Researcher: The target is a GHMP kinase C-terminal domain-containing protein from Xanthomonas arboricola pv. pruni, possibly just one domain of it: MQSMTIEQLRAANVAGGVAGVTLKGSGGAFLVQIATRSGAQAVLAKARSVEPRRFGNPASAFNVLRDIEGRQGFV

The starting binder is a nanobody, numbered sequentially along its chain: QVQLQQSGGGLVQAGGSLRLSCAASGRTSSTDQYGWFRQAPGKEREFVGGIVPGYGYTTYADSVRGRFTISRDDAKATVYLQMNSLKPEDTAVYYCATPSGSDYYIFGEGYDIWGQGTQVTVSS

Where does it sit?

Modeller: Every structure and outcome here is calculated, and none is measured. The nanobody's CDR3 runs along a target strand, with Tyr104 pairing backbone to backbone with target Leu23, and Ile106 and Phe107 with target Val21. Its CDR2 rests on a target helix carrying Pro58, Ala59, Phe62, Leu65, Arg66 and Glu69. Both loops touch Phe62.

Researcher: What does the swap Ile106Glu do?

Modeller: It is predicted to be severely damaging. Ile106 lies against target Val21, Phe62 and Leu65, between strand and helix, and with glutamate no reliable binding position emerges. Burying a carboxylate among those nonpolar groups probably costs too much, so the starting design remains the incumbent, the best so far.

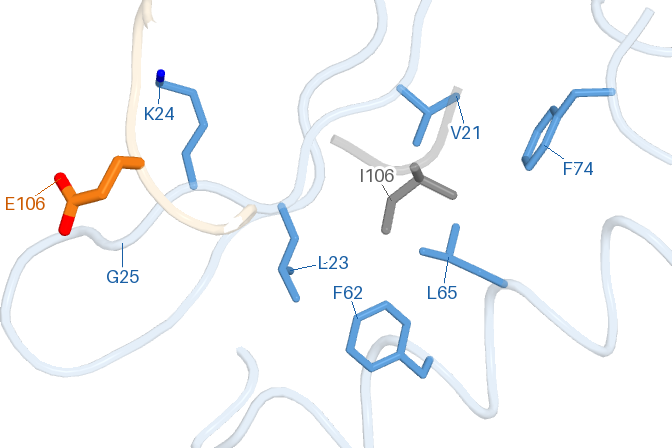
Ile106Glu is overlaid on the incumbent's pose near target Val21, Phe62 and Leu65, with the old side chain gray, the new one orange and target residues blue. Only one of the repeated predictions is pictured each time, with dashes for its possible hydrogen bonds; a bond that most other predictions lack is treated as absent in the text.

Researcher: How about Asp103Gly + Tyr104Arg + Tyr105Phe?

Modeller: That candidate is computed to be strongly unfavorable, and its placement is uncertain. In the incumbent, Asp103 forms a salt bridge with target Lys24, Tyr104 nestles against target Leu23, Phe30, Pro58 and Phe62, and Tyr105 touches target Thr22. Removing the acid and charging a nonpolar patch could both hurt, but their effects cannot be separated.

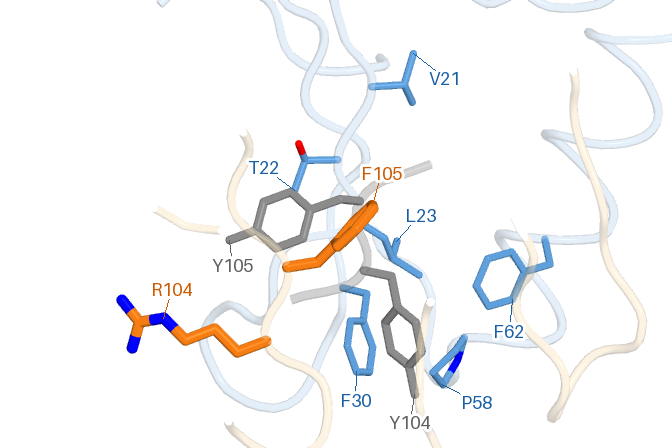
Tyr104Arg and Tyr105Phe are overlaid on the incumbent's pose near target Thr22, Leu23, Phe30 and Phe62.

Researcher: And Tyr57Lys + Asp103Leu + Tyr104Leu?

Modeller: Heavy damage is predicted, with no dependable pose. In CDR2, Tyr57 covers target Phe62, Leu65 and Arg66 and hydrogen-bonds to Glu69. Lysine would bring a positive charge near Arg66, while Leu103 cannot make the salt bridge. Leu104 stays hydrophobic and may not be at fault.

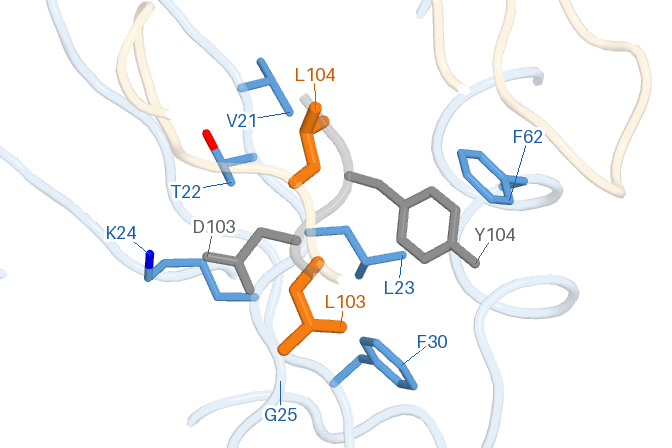
Tyr104Leu and Asp103Leu are overlaid on the incumbent's pose near target Leu23, Lys24 and Phe62.

Researcher: What happens with Gly108Phe?

Modeller: The swap is computed to be highly unfavorable. Gly108 in CDR3 only grazes target Ala19 and Gly20, and the phenylalanine version finds no convincing fit. There may be no room for a ring, or the loop may need glycine's backbone freedom.

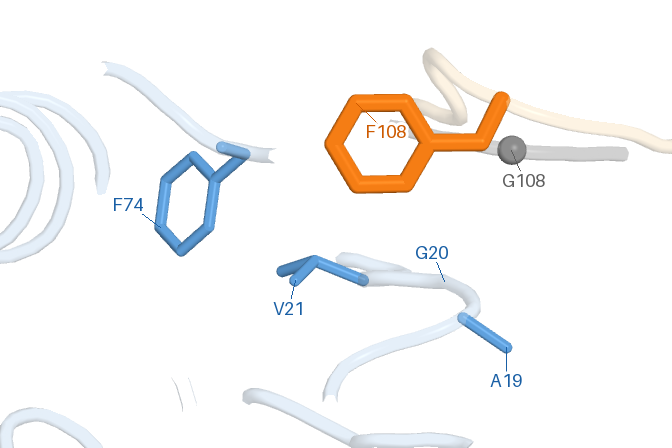
Gly108Phe is shown near target Ala19, Gly20 and Val21.

Researcher: What about Tyr55Met?

Modeller: It is predicted to be tolerated, with essentially no change. Methionine keeps this CDR2 tyrosine's contacts with target Pro58, Ala59 and Phe62, along with its backbone hydrogen bond to Arg66. Nonpolar bulk seems sufficient here. With nothing gained, Tyr55 stays.

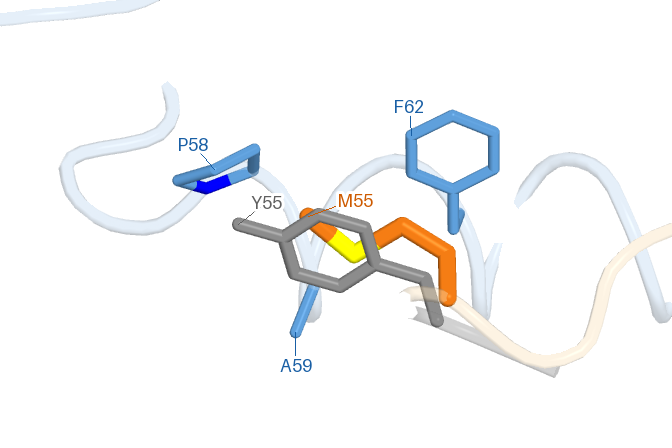
Tyr55Met is shown beside target Pro58, Ala59 and Phe62.

Researcher: How does Tyr57Asp + Thr59Tyr fare?

Modeller: The pair is predicted to be very damaging and cannot be placed with confidence. Both original residues hydrogen-bond to target Glu69. Aspartate would strip cover from the helix and put one acid near another, while tyrosine may be too large for the threonine's spot.

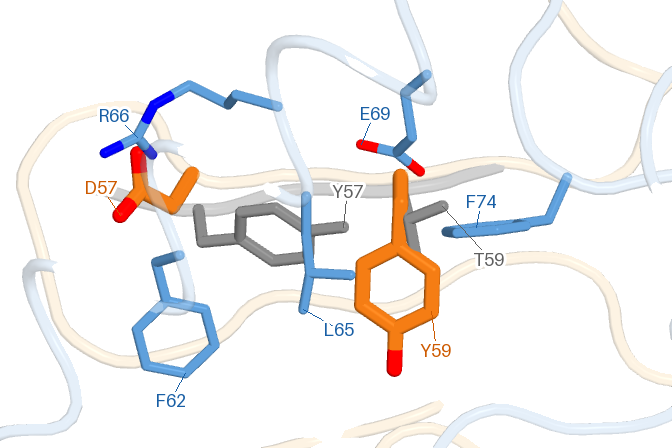
Tyr57Asp and Thr59Tyr are overlaid on the incumbent's pose near target Phe62, Arg66 and Glu69.

Researcher: And Tyr57Met + Asp103Asn + Phe107Trp?

Modeller: This is computed to be unfavorable, though more moderately, and the pose is again uncertain. Phe107 spreads over target Val18 through Val21, plus Phe74 and Val75, where tryptophan might crowd. The other swaps remove the hydroxyl that meets target Glu69 and the charge that meets Lys24, so no single cause stands out.

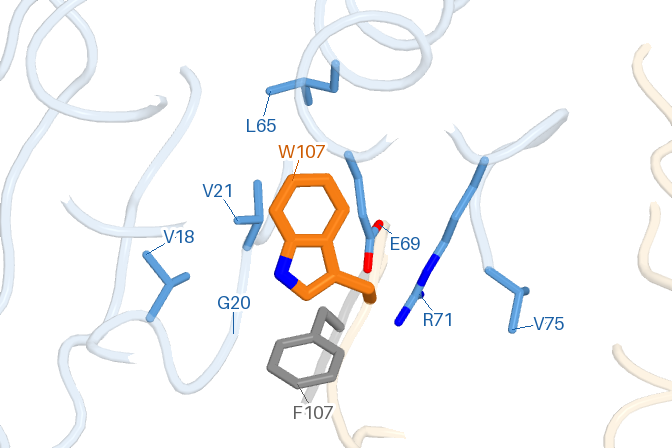
Phe107Trp is shown among target Val18, Gly20, Val21 and Val75.

Researcher: What comes of Val52Ile + Tyr57Asp?

Modeller: The prediction is severely damaging, with no settled binding mode. Val52 in CDR2 touches target Phe62, and isoleucine adds just one carbon. Asp57 has now appeared in two poor candidates, which makes it the likelier culprit, although neither isolates it.

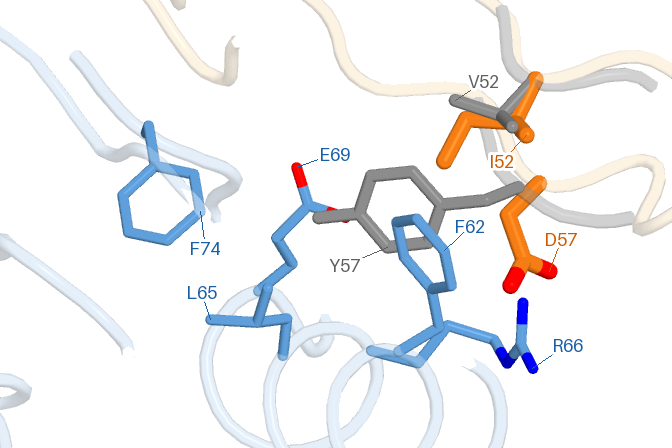
Tyr57Asp and Val52Ile are overlaid on the incumbent's pose near target Phe62, Leu65 and Glu69.

Researcher: What about Gly56Asp + Tyr104Lys?

Modeller: It is computed to be plainly unfavorable. Asp56 keeps the glycine's backbone bond to target Arg66, but Lys104 leaves the patch around target Phe62 for Thr22 and Lys24 and stops pairing with Leu23. The Asp103 salt bridge also goes, as do contacts from Tyr105 to target Thr22 and Phe107 to target Val18. Framework Phe47 does reach target Val75, but the losses suggest that lysine unsettles CDR3.

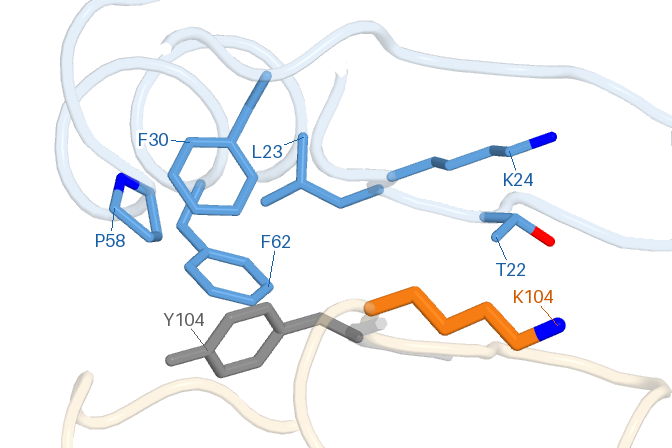
Tyr104Lys is shown near target Thr22, Leu23, Lys24 and Phe62.

Researcher: And Phe107Met?

Modeller: That swap is predicted to be strongly advantageous and gives a new incumbent. Methionine still lies along target Val18 through Val21 and Phe74, and Asp103 picks up target Thr22. Yet position 107 loses its Val75 contact and its backbone bond to Val21, so the contacts hardly explain the gain. A flexible chain may fit this surface more easily than a rigid ring.

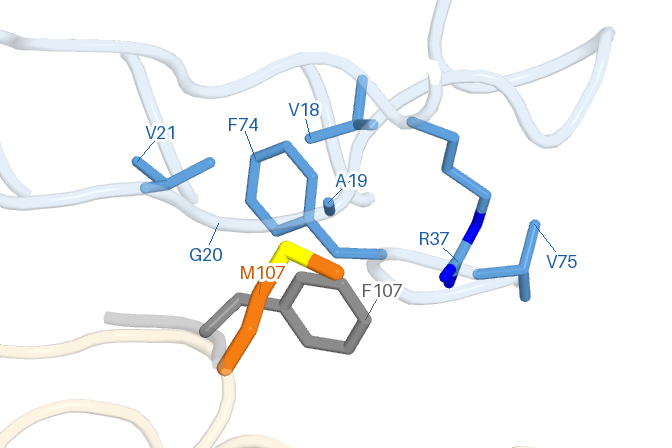
Phe107Met is shown among target Val18, Ala19, Gly20, Val21 and Phe74.

Researcher: With Met107 in place, what does Tyr57Ile + Asp103Tyr do?

Modeller: It is computed to be very unfavorable, with no trustworthy pose. Isoleucine cannot make Tyr57's hydrogen bond to target Glu69. Tyrosine at 103 replaces a small acid, which holds target Lys24 and the Gly25 backbone, with a bulky neutral ring. Either change could be responsible.

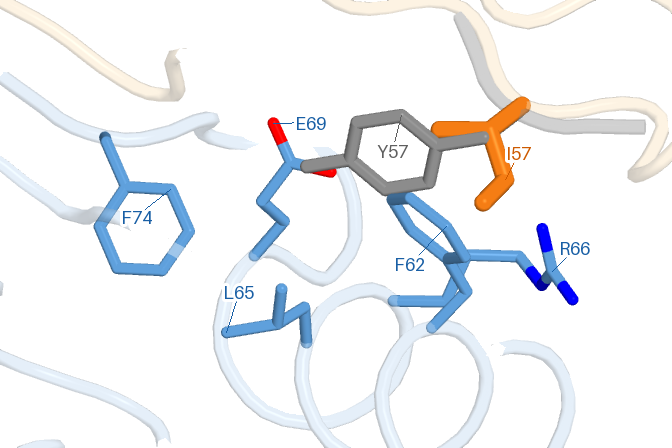
Tyr57Ile is overlaid on the incumbent's pose near target Phe62, Arg66 and Glu69.

Researcher: How about Glu109Arg?

Modeller: Substantial damage is predicted. Glu109 in CDR3 touches target Gly20 and hydrogen-bonds to the Val21 backbone, whereas arginine makes no lasting contact. In this pose the glutamate appears to help secure the loop against the strand.

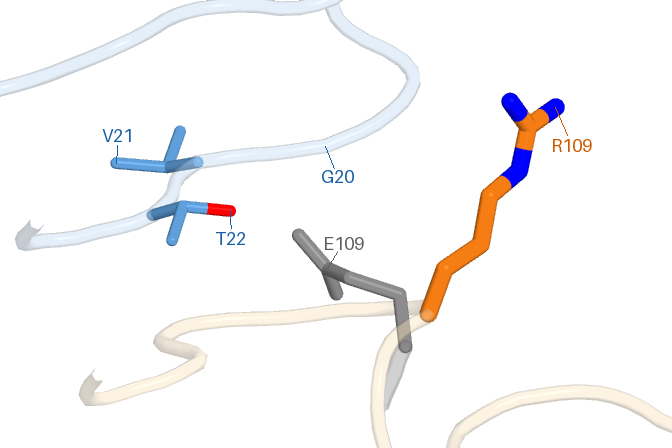
Glu109Arg is shown near target Gly20, Val21 and Thr22.

Researcher: And Tyr55Asp + Asp103Gly + Tyr104Asp?

Modeller: These are computed to be highly unfavorable, and the nanobody has no clear placement. Both tyrosines lean on target Pro58 and Phe62. Two carboxylates would probably be poorly solvated there, and Gly103 gives up the salt bridge too.

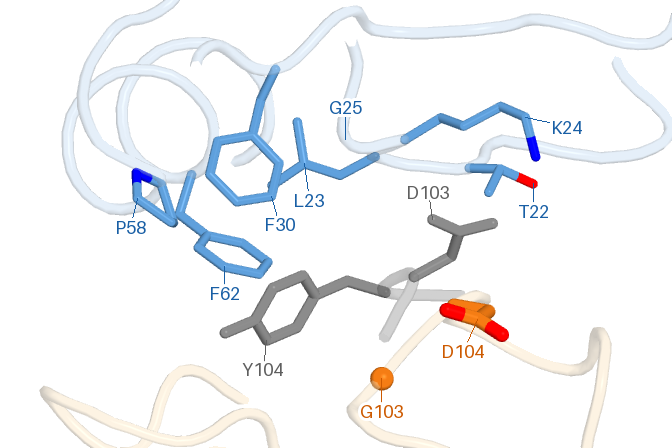
Tyr104Asp and Asp103Gly are overlaid on the incumbent's pose near target Leu23, Lys24, Pro58 and Phe62.

Researcher: What about Asp103Gly + Tyr104Arg + Ile106Phe?

Modeller: The combination is predicted to be severely damaging, without a credible pose. The first two swaps already featured in a poor candidate. Phenylalanine might also overfill Ile106's space, now bordered by target Val21, Leu65 and Phe74, but its own effect is unknown.

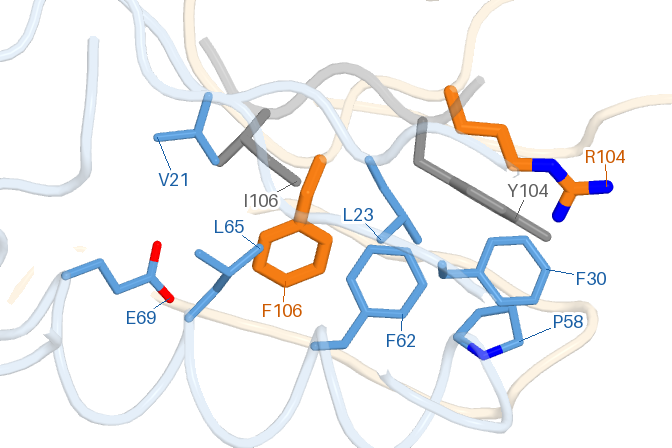
Tyr104Arg and Ile106Phe are shown near target Val21, Leu23, Phe62 and Leu65.

Researcher: How does Tyr57Ile + Tyr105Ile fare?

Modeller: It is computed to be clearly favorable and becomes the incumbent. The pose shifts, and position 57 trades target Arg66 and Glu69 for Pro58 and Ala59 while keeping Phe62, a nonpolar surface that suits isoleucine. Ile105 only brushes target Val21, Thr22 and Phe62. Val52 lets go of target Phe62, and Tyr55 exchanges target Ala59 and Phe62 for Asn57. Thr59 now leans on target Glu69, and Phe47 meets target Gln72.

The swaps share the credit. Since Ile57 can work, its earlier failure may reflect Asp103Tyr or the absence of Ile105.

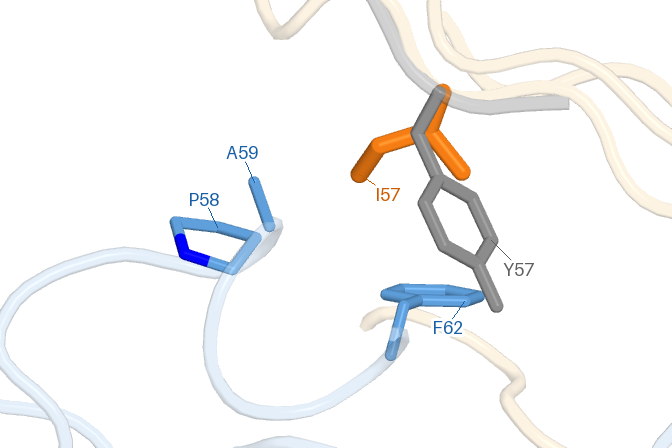
Tyr57Ile is shown beside target Pro58, Ala59 and Phe62, with the old binder overlaid on the new pose.

Researcher: And Tyr104Ile + Ile106Val + Met107Arg?

Modeller: They are predicted to be tolerated, about level with the incumbent, which stays. Ile104 keeps the tyrosine's contacts and adds target Phe30, so a ring seems dispensable. Val106 holds the same nonpolar partners but loses a backbone bond to target Gln72. Met107 now touches target Asn13, Val18, Val21, Ile68 and Gln72, whereas arginine hydrogen-bonds to Asn13 and lies against Val21 and Phe74. The pose moves again, but all three positions keep their backbone pairing with the strand, which may explain the tolerance.

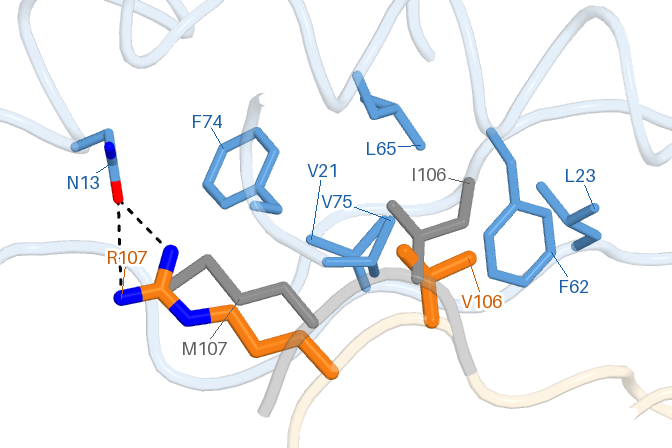
Ile106Val and Met107Arg are shown near target Asn13, Val21, Leu65 and Phe74.

Researcher: What does Thr59Val + Tyr104Phe + Glu109Arg do?

Modeller: The candidate is predicted to be advantageous by a clear margin, and all three swaps are kept. Val59 still touches target Phe62 and Glu69, and Phe104 retains target Leu23, Pro58 and Phe62, so each sheds a hydroxyl without losing a partner. Arg109 rests on target Ala19 and pairs with its backbone, where glutamate only skimmed it. Ile106 gains target Val32, while Tyr55 loses target Asn57.

Glu109Arg was computed to be damaging earlier, but this incumbent's glutamate had already lost its bond to target Val21, so there was probably less to give up. No one swap can claim the gain.

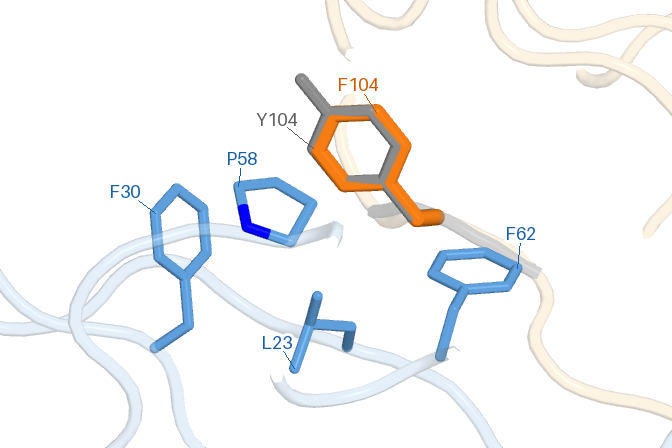
Tyr104Phe is shown among target Leu23, Phe30, Pro58 and Phe62.

Researcher: Which design comes out best overall?

Modeller: The one carrying Tyr57Ile + Thr59Val + Tyr104Phe + Tyr105Ile + Phe107Met + Glu109Arg. It is computed to be far more favorable than the start, with a confidently predicted interface: QVQLQQSGGGLVQAGGSLRLSCAASGRTSSTDQYGWFRQAPGKEREFVGGIVPGYGITVYADSVRGRFTISRDDAKATVYLQMNSLKPEDTAVYYCATPSGSDFIIMGRGYDIWGQGTQVTVSS

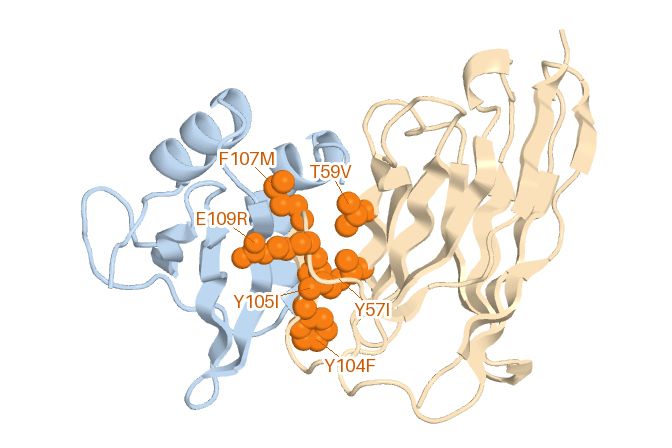
The whole final complex is shown with the target pale blue, the binder pale orange and side chains that differ from the start as orange spheres.

Researcher: So what does this target want from a binder?

Modeller: The predictions favor a CDR3 whose backbone pairs with target Leu23, Val21 and Ala19, through binder positions 104, 106, 107 and 109. Between strand and helix, they favor hydrophobic side chains: phenylalanine at 104 and isoleucine at 106, with isoleucine and valine respectively tolerated in one combination. At 107, flexible methionine gives the clearest single gain. On the helix around target Phe62, they favor nonpolar Ile57 and Val59, though these arrive alongside other swaps, including Ile105.

They also favor keeping Gly108 small and Asp103 opposite target Lys24. Every candidate replacing that aspartate fares worse, although none replaces it alone. The things to avoid are an acid at 106, a bulky ring at 108 and, less certainly, charges at 57 or 104. Arginine at 109 appears to depend on the pose and on the swaps around it.